# Fitting an antibody to a mixed surface on TraY

How can one antibody cover a surface where hydrophobic side chains lie among charges of both signs? It must bury the former without depriving the latter of water or a partner. This site on the Escherichia coli relaxosome protein TraY poses that problem for an Fv. Every structure and binding outcome here is computed rather than measured.

Target sequence: MKRFGTRSATGKMVKLKLPVDVESLLIEASNRSGRSRSFEAVIRLKDHLHRYPKFNRAGNIYGKSLVKYLTMRLDDETNQLLIAAKNRSGWCKTDEAADRVIDHLIKFPDFYNSEIFREADKEEDITFNTL

Starting design: VH: EVQLVQSGAEVKKPGESLKISCKGSGYTFTKYFIGWVRQMPGKGLEWMGYIHPRISEIRYSEKFKVQVTISADKSISTAYLQWSSLKASDTAMYYCARIVQYPRLEGVVDVWGQGTLVTVSS VL: DIVMTQTPLSLSVTPGQPASISCRSSQSLEVSGELSLLHWYLQKPGQSPQLLIYEASNRMSGVPDRFSGSGSGTDFTLKISRVEAEDVGVYYCMQSLQDPYTFGQGTKVEIK

Structure prediction before any mutation:
């Protein structure tokens, strides 16, 4: 069998621990975007790592009610960015990823591709639509 | 027209409780964050924190985390700033602020409330 | 916290002359995709703050074109090409890259 097309060879698995309230945000966001929950988390993590290379954690989120697990498959670039971020912060890879996904869900309830999001922004942001 | 209308000025004594309000109108309240900014007499602006009204998720500046409570009632499009026990040092002008938070437009305050003057004196 | 430092803290300007206000951040405010999360507000005497410039260089609707913003990374500048009486007040820069958001100390602009 050809190695060509073995997608697991390029993906790195990372398990997230999400508080129940955050998992609700993820479910709602994935329903609106049409993505799976895992892919919603992945795309948000990728964006967060590019957006905030030097992210300061907001506290001890992992020390509380972590009730849901979610596994992400990361491409090589995202995985390397995550490793760099965790090495800077001193936290483990899983904690770094979870904190970033949580922050992203809080800050950006909807995270669509630019075509879809652009139209929704125009309709709802009347202050900036007049600029 | 997008507006943030705050409750009126307050004169209080130390130790009293207080809850001031900020009512949003002319937009979908739950699509924007509401922040609170303090301005002490003759001083600059200080960011206190903000709330995501849809899920009541709150981010405080560390300085204010134990001093105030930020909340919202999305059914009446209103955000609140609350003290359980006022101090004289809480004397200030308090502004609410609508925050635009999109991937391409992050953390921009595009609308301010008119301010609520809180005076705490013995 | 990201520290925002404005200079000067006070500026007295002859009407019709230019004014320049500097804002420096303790770390880069640039996001991937080349946005700078730096905004300028004006608080006129007795009024609420109002947005002038968002994301370093974009003028808010209704803001006169004598106001311009520039800069990137850690260094940002607000310029008023010809100061008018209505421009008096305190100018604040603010970063929105990292919680908590932080303001500069403010620059008071007065007319001589």
């Amino acid at each position: 069998m050809k190695r060509f097309g073995t997608r697991s060879a390029t993906g790195k698995m990372v398990k997230l621990k999400l508080p129940v309230d955050v998992e609700s945000l993820l479910i709602e966001a994935s329903n609106r975007s049409g993505r799976s929950r895992s892919f919603e988390a992945v795309i948000r993590l990728k964006d967060h790592l590019h957006r905030y290379p030097k992210f300061n954690r907001a506290g001890n989120i992992y020390g509380k009610s972590l009730v849901k697990y979610l596994t992400m498959r990361l491409d090589d670039e995202t995985n390397q960015l995550l490793i760099a971020a965790k090495n800077r912060s001193g936290w483990c890879k899983t904690d770094e990823a979870a904190d970033r996904v949580i922050d992203h869900l809080i800050k950006f309830p909807d995270f669509y591709n630019s075509e879809i999001f652009r139209e929704a922004d125009k309709e709802e942001d009347i202050t900036f639509n007049t600029l | 027209e997008v507006q943030l209308v705050q409750s009126g000025a307050e004169v209080k004594k130390p130790g009293e409780s207080l809850k001031i309000s900020c009512k949003g109108s002319g937009y979908t309240f739950t699509k924007y964050f509401i922040g609170w900014v303090r301005q002490m007499p003759g001083k600059g602006l200080e960011w206190m924190g903000y709330i995501h009204p849809r899920i009541s998720e709150i981010r405080y500046s560390e300085k204010f985390k134990v001093q105030v409570t930020i909340s919202a009632d999305k059914s009446i499009s209103t955000a609140y700033l609350q003290w359980s026990s006022l101090k004289a040092s809480d004397t200030a002008m308090y502004y609410c602020a609508r925050i635009v938070q999109y991937p391409r437009l992050e953390g921009v305050v595009d609308v301010w409330g008119q301010g609520t003057l809180v005076t705490v004196s013995s | 916290d990201i520290v925002m430092t404005q200079t000067p803290l006070s500026l007295s300007v002859t009407p019709g002359q230019p004014a320049s206000i500097s804002c420096r951040s303790s770390q880069s405010l640039e996001v991937s995709g080349e946005l700078s999360l730096l905004h300028w507000y004006l608080q006129k005497p007795g009024q609420s703050p109002q947005l002038l410039i968002y994301e370093a260089s974009n003028r808010m609707s209704g803001v006169p074109d004598r106001f311009s913003g520039s800069g990137s990374g850690t260094d940002f500048t607000l310029k008023i090409s010809r100061v008018e009486a209505e421009d008096v007040g305190v100018y604040y820069c603010m970063q929105s890259l990292q919680d908590p958001y932080t303001f500069g100390q403010g620059t008071k602009v007065e007319i001589k």

H: and L: mark the antibody's heavy and light chains, and target residues have no prefix. Numbering is sequential along each chain. The parent is the best design so far and changes only when outranked.

## 1. H:Q101N, H:Y102S and L:Q98E

Compare this design with the parent: which is predicted to bind more tightly?

Result: Neither; they look equivalent. In CDR-H3, H:N101 still lies against K107 and F108, while H:S102 gives up the tyrosine's contact with F117. L:E98 leaves N56. The pose shifts and hydrogen bonds form elsewhere, perhaps offsetting these losses.

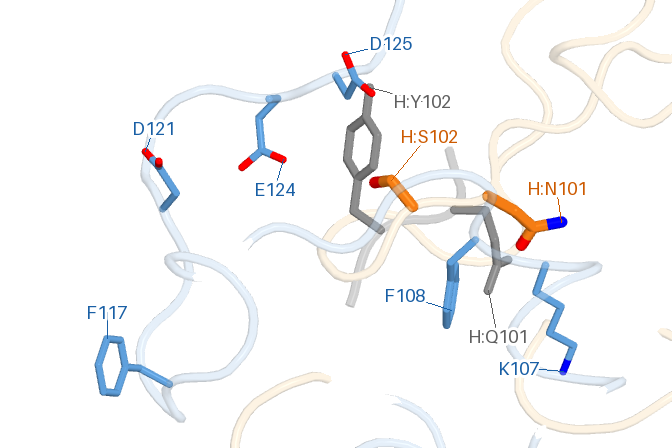
H:Q101N and H:Y102S near K107, F108 and F117, with old side chains gray, new ones orange and target residues blue. Here and below, any dashes link polar atoms that lie close in one sampled model; some don't hold up in repeat predictions, and the text doesn't count them.

## 2. H:T28K, L:L97M and L:D99Y

Would these substitutions be worth keeping?

Result: Not especially; predicted binding barely changes. H:K28 loses the hydrogen bond to E124, and L:M97 keeps the contact with Y52. L:Y99 replaces an acid near D103 with a ring against A58 and K107, so gains and losses may cancel.

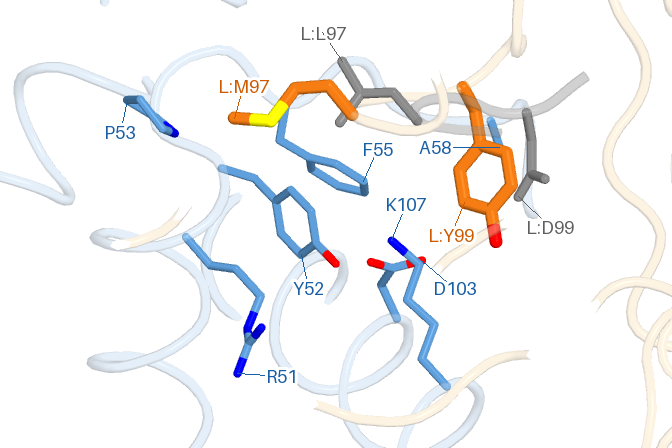
L:D99Y and L:L97M with Y52, A58, D103 and K107.

## 3. H:E106W and L:S61F

Consider this pair. Does it raise, lower or preserve predicted binding?

Result: It lowers it sharply, leaving no reliable pose. The parent's H:E106 forms a salt bridge with R51 and a hydrogen bond with Y52, whereas L:S61 has no lasting contact. Losing the carboxylate is the likelier cause, though it is not tested alone.

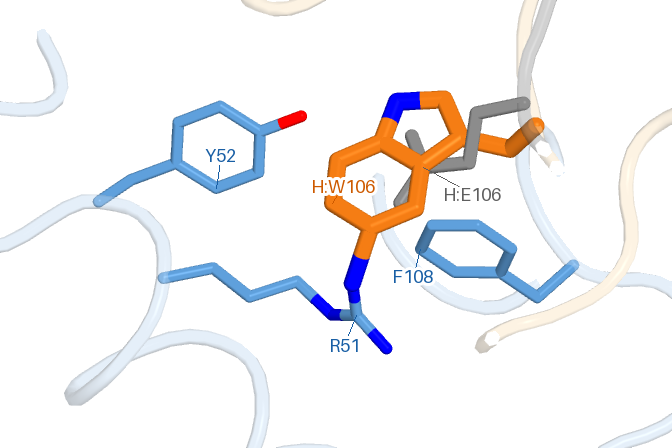
H:E106W with R51, Y52 and F108.

## 4. L:S32E and L:Q98D

Which is expected to bind more tightly, this design or the parent?

Result: The parent, by far. Its L:S32 grazes H50 and R51, and its L:Q98 rests on N56. With acids at both positions, the antibody cannot be placed confidently. The old contacts do not explain so large a drop.

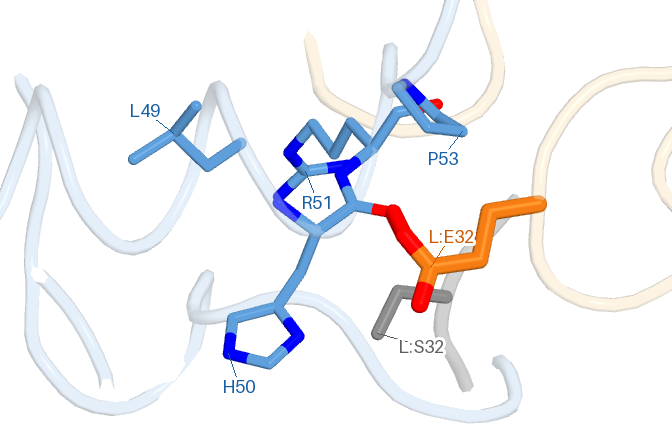
L:S32E with H50, R51 and P53.

## 5. H:R54T, L:V31L and L:Y54V

If adopted, would these substitutions help?

Result: No, predicted binding declines steeply, and no dependable pose emerges. The changes remove H:R54's salt bridge to E28, enlarge the valine beside R51 and take a framework ring away from F128. Any of these could contribute.

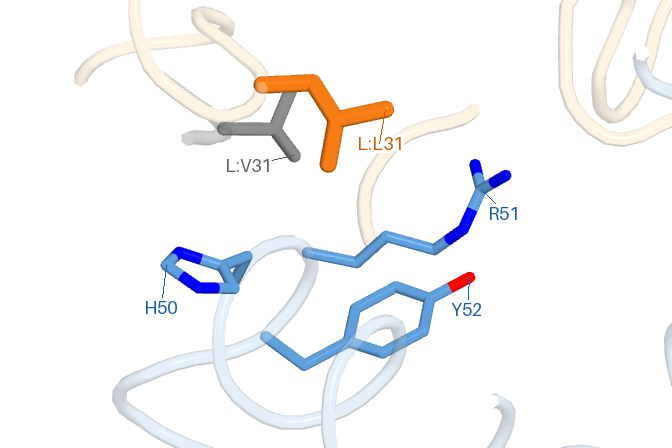
L:V31L with H50, R51 and Y52.

## 6. H:F33Q and L:Q27E

Does this pair raise, lower or preserve predicted binding?

Result: It lowers it greatly, and the pose becomes uncertain. In the parent's CDR-H1, H:F33 covers I106 and K107, while L:Q27 only brushes K54. Trading a hydrophobic ring for an amide is the more plausible cause.

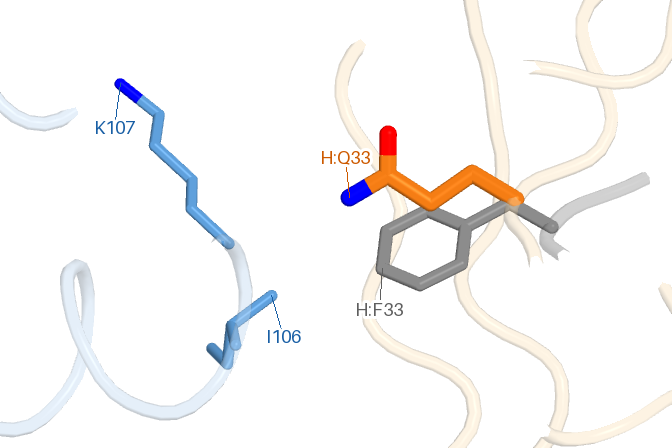
H:F33Q with I106 and K107.

## 7. L:L97E

Compare the L:L97E design with the parent: which is modelled to bind more tightly?

Result: Neither stands out. The CDR-L3 leucine rests on Y52, which the glutamate scarcely reaches in a shifted pose. That packing appears dispensable, although a new salt bridge between H:K31 and D121 may compensate.

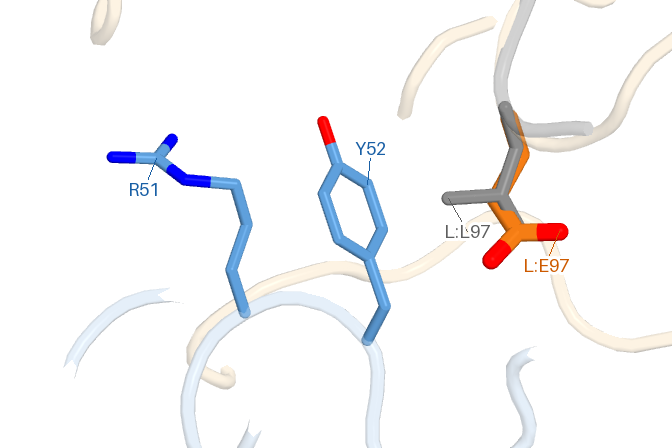
L:L97E with R51 and Y52.

## 8. H:F33D, H:P103F and H:R104G

Would this set be worth keeping?

Result: No, predicted binding falls heavily, with no trustworthy pose. The ring on I106 and K107 goes, as do the proline against F108, F111 and F117 and the arginine paired with D121. Removing proline and adding glycine may also loosen CDR-H3.

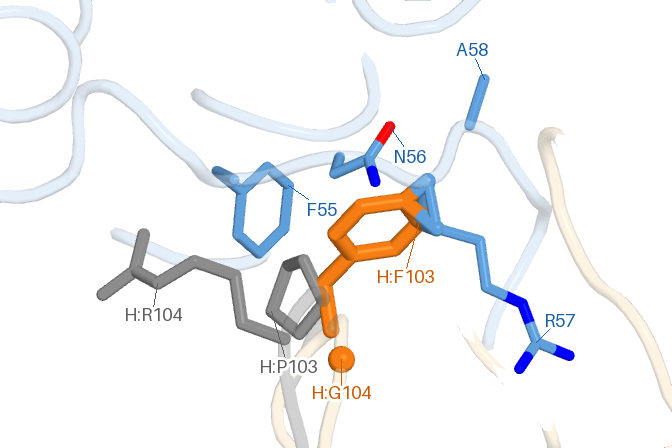
H:P103F and H:R104G with F55, N56, R57 and A58, the old binder laid onto the new pose.

## 9. H:Y102N

Consider H:Y102N. Does it raise, lower or preserve predicted binding?

Result: It raises it, and this design becomes the parent. The tyrosine lies against F117; the asparagine instead hydrogen-bonds to D125. As the pose shifts, H:Y32 reaches the D125 backbone and H:R54 switches its salt bridge from E28 to the target's D110. A small amide plausibly suits this acidic loop, though the repositioning may matter as much.

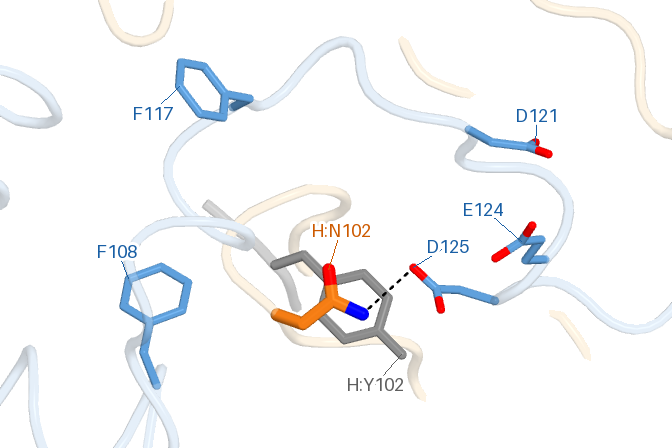
H:Y102N with F117, E124 and D125.

## 10. H:Q101N

Which is predicted to bind more tightly, the H:Q101N design or the parent?

Result: The parent. Both amides hydrogen-bond to the K107 backbone, but only glutamine also packs against that residue. The pose moves and H:F33 loses K107 too, suggesting that the extra methylene helps set the spacing.

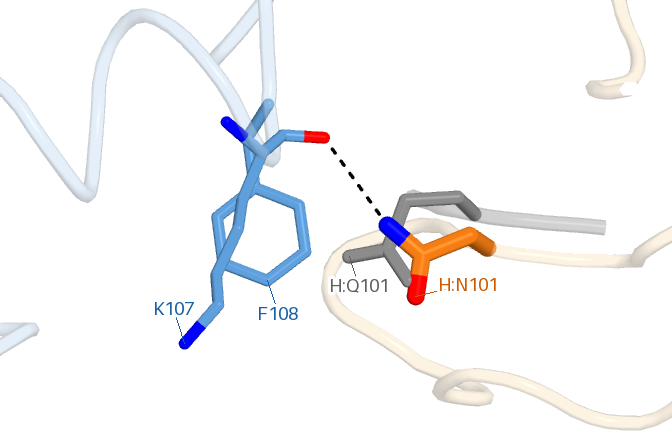
H:Q101N with K107 and F108.

## 11. H:N102Y and H:V108E

If this pair were adopted, would it deserve to stay?

Result: No, predicted binding drops sharply and the placement is unreliable. Restoring tyrosine removes the asparagine bonded to D125, but the starting design holds its pose with that tyrosine. Suspicion therefore falls on H:V108E, which puts a charge where valine skims the hydrophobic I126.

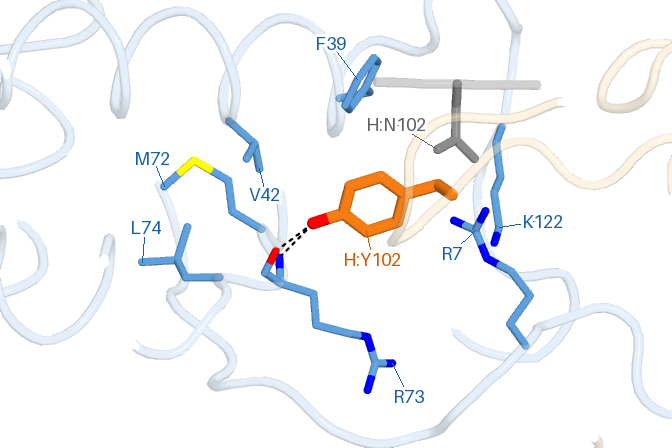
H:N102Y with F39, M72, R73 and K122, the old binder laid onto the new pose.

## 12. L:S32R and L:M60F

Do these substitutions raise, lower or preserve predicted binding?

Result: They raise it, and both carry forward. In CDR-L1, L:R32 keeps the backbone hydrogen bond with R51 and adds packing against it, despite their like charges. In CDR-L2, L:F60 retains methionine's contact with I126 but not F128. The added packing may outweigh the repulsion, but neither substitution can be credited alone.

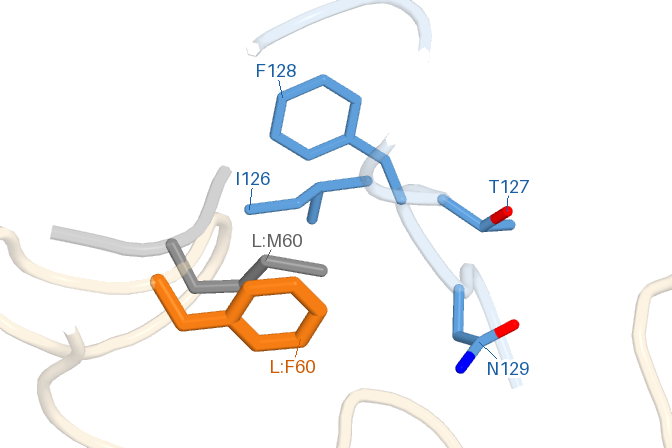
L:M60F with I126, T127 and F128.

## 13. H:P103F and L:D99N

Compare this design with the parent: which is expected to bind more tightly?

Result: The parent. H:F103 keeps the backbone hydrogen bond to R51 and the contact with F111, but exchanges F108 and E115 for S114 and R118 as the pose shifts. L:N99 escapes the like charge of D103 but forfeits the salt bridge to K107. Either change could be responsible.

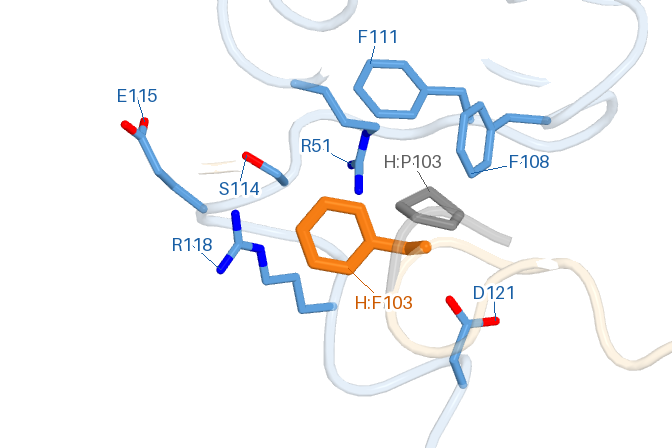
H:P103F with R51, F108, F111 and R118.

## 14. H:E106D and H:D110H

Would these substitutions be worth adopting?

Result: No, predicted binding declines greatly. The shorter H:D106 still bonds to R51 and Y52 but loses F108. H:H110 trades a hydrogen bond to the T127 backbone for contacts with D125 and I126. Packing on K107 and P109 also disappears, so the pair may pull the antibody out of register.

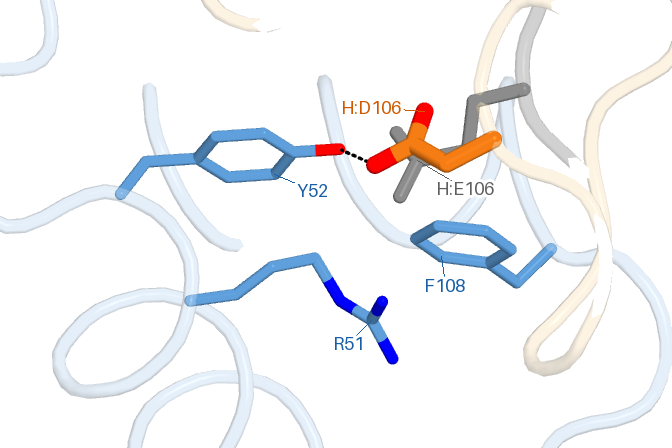
H:E106D with R51, Y52 and F108.

## 15. H:L105R and L:R32Y

Consider these substitutions. Do they raise, lower or preserve predicted binding?

Result: They lower it slightly. H:R105 leaves K122 and I126 for F128 and a salt bridge with D125. L:Y32 loses the backbone bond to R51 but hydrogen-bonds to D47 and lies against H50, R51 and F117. The shifted pose costs CDR-H2 contacts with L25, I106 and P109, which may outweigh the gains.

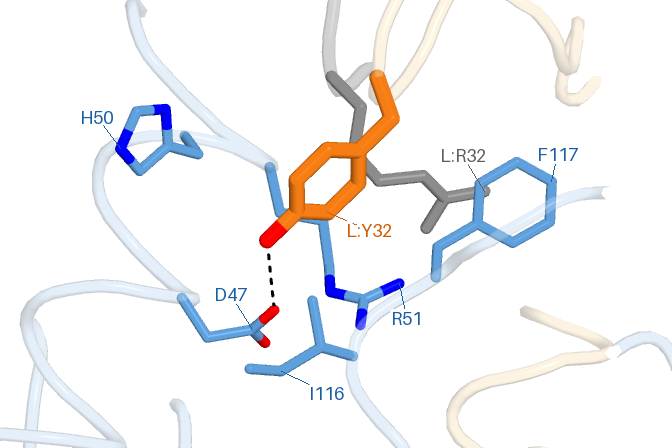
L:R32Y with D47, H50, R51 and F117.

## 16. L:L97Q

Which is modelled to bind more tightly, the L:L97Q design or the parent?

Result: Neither; they look alike. Glutamine replaces leucine's packing on Y52 with glancing contacts to Y52, K54 and K107. As with methionine and glutamate, the position appears tolerant.

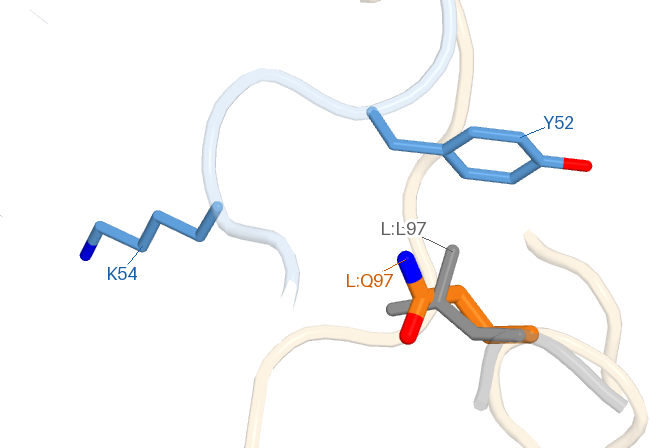
L:L97Q with Y52 and K54.

## 17. H:H52V, H:E57A and L:L97Q

If these substitutions were adopted, would they be worth keeping?

Result: Yes, predicted binding improves slightly, and all three are kept. H:V52 only brushes I106 and P109, where histidine rests on P109. H:A57 keeps I106 and exchanges L25 for Y62, while L:Q97 again loosens from Y52. Since L:L97Q alone is neutral, the CDR-H2 pair probably helps, perhaps by removing a charge from hydrophobic surroundings.

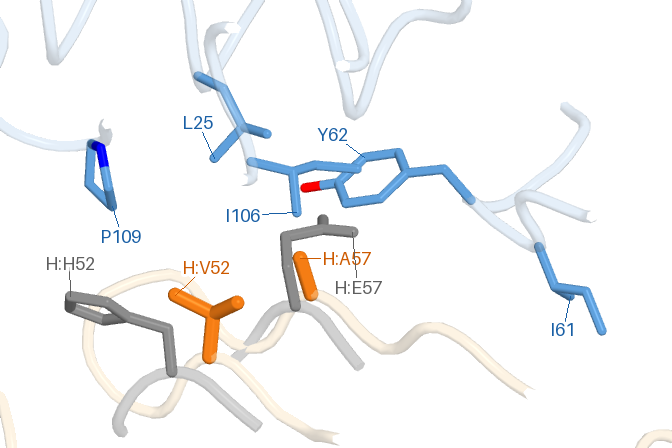
H:E57A and H:H52V with L25, Y62, I106 and P109.

## What this target wants from a binder

The best design overall is design 17, predicted to bind far better than the start. It carries H:H52V, H:E57A, H:Y102N, L:S32R, L:M60F and L:L97Q.

Final design: VH: EVQLVQSGAEVKKPGESLKISCKGSGYTFTKYFIGWVRQMPGKGLEWMGYIVPRISAIRYSEKFKVQVTISADKSISTAYLQWSSLKASDTAMYYCARIVQNPRLEGVVDVWGQGTLVTVSS VL: DIVMTQTPLSLSVTPGQPASISCRSSQSLEVRGELSLLHWYLQKPGQSPQLLIYEASNRFSGVPDRFSGSGSGTDFTLKISRVEAEDVGVYYCMQSQQDPYTFGQGTKVEIK

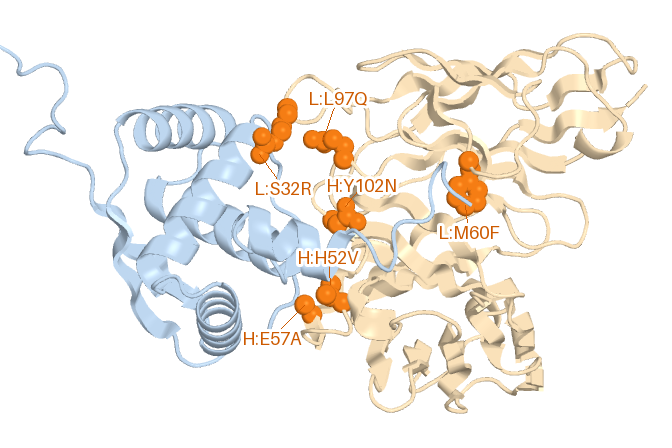
The final complex, with TraY pale blue, the antibody pale orange and side chains that differ from the start as orange spheres.

The predictions favor an interface centered on CDR-H3: glutamine at H:101 against K107, proline at H:103 against F108 and F117, and glutamate at H:106 for R51 and Y52. Asparagine is preferred to tyrosine at H:102, although its bond to D125 is not a steady feature of the final model. Only the preferences at H:101 and H:102 rest on single substitutions; the others are inferred from combinations.

Around that center, the models favor hydrophobic cover. H:F33 lies on K107, and H:V100, H:L105, H:V108, L:Y54 and L:F60 gather around F128. Small nonpolar residues at H:52 and H:57 appear mildly helpful near I106. On the light chain, the favored design has arginine at L:32 against R51 and aspartate at L:99 paired with K107, while L:97 accepts varied side chains.

The predictions argue against polar replacements for H:F33, a charge at H:108, shorter side chains at H:101 or H:106, bulky rings at H:103 or H:106, and acids together at L:32 and L:98. A new contact is best judged alongside whatever the accompanying shift in pose gives up.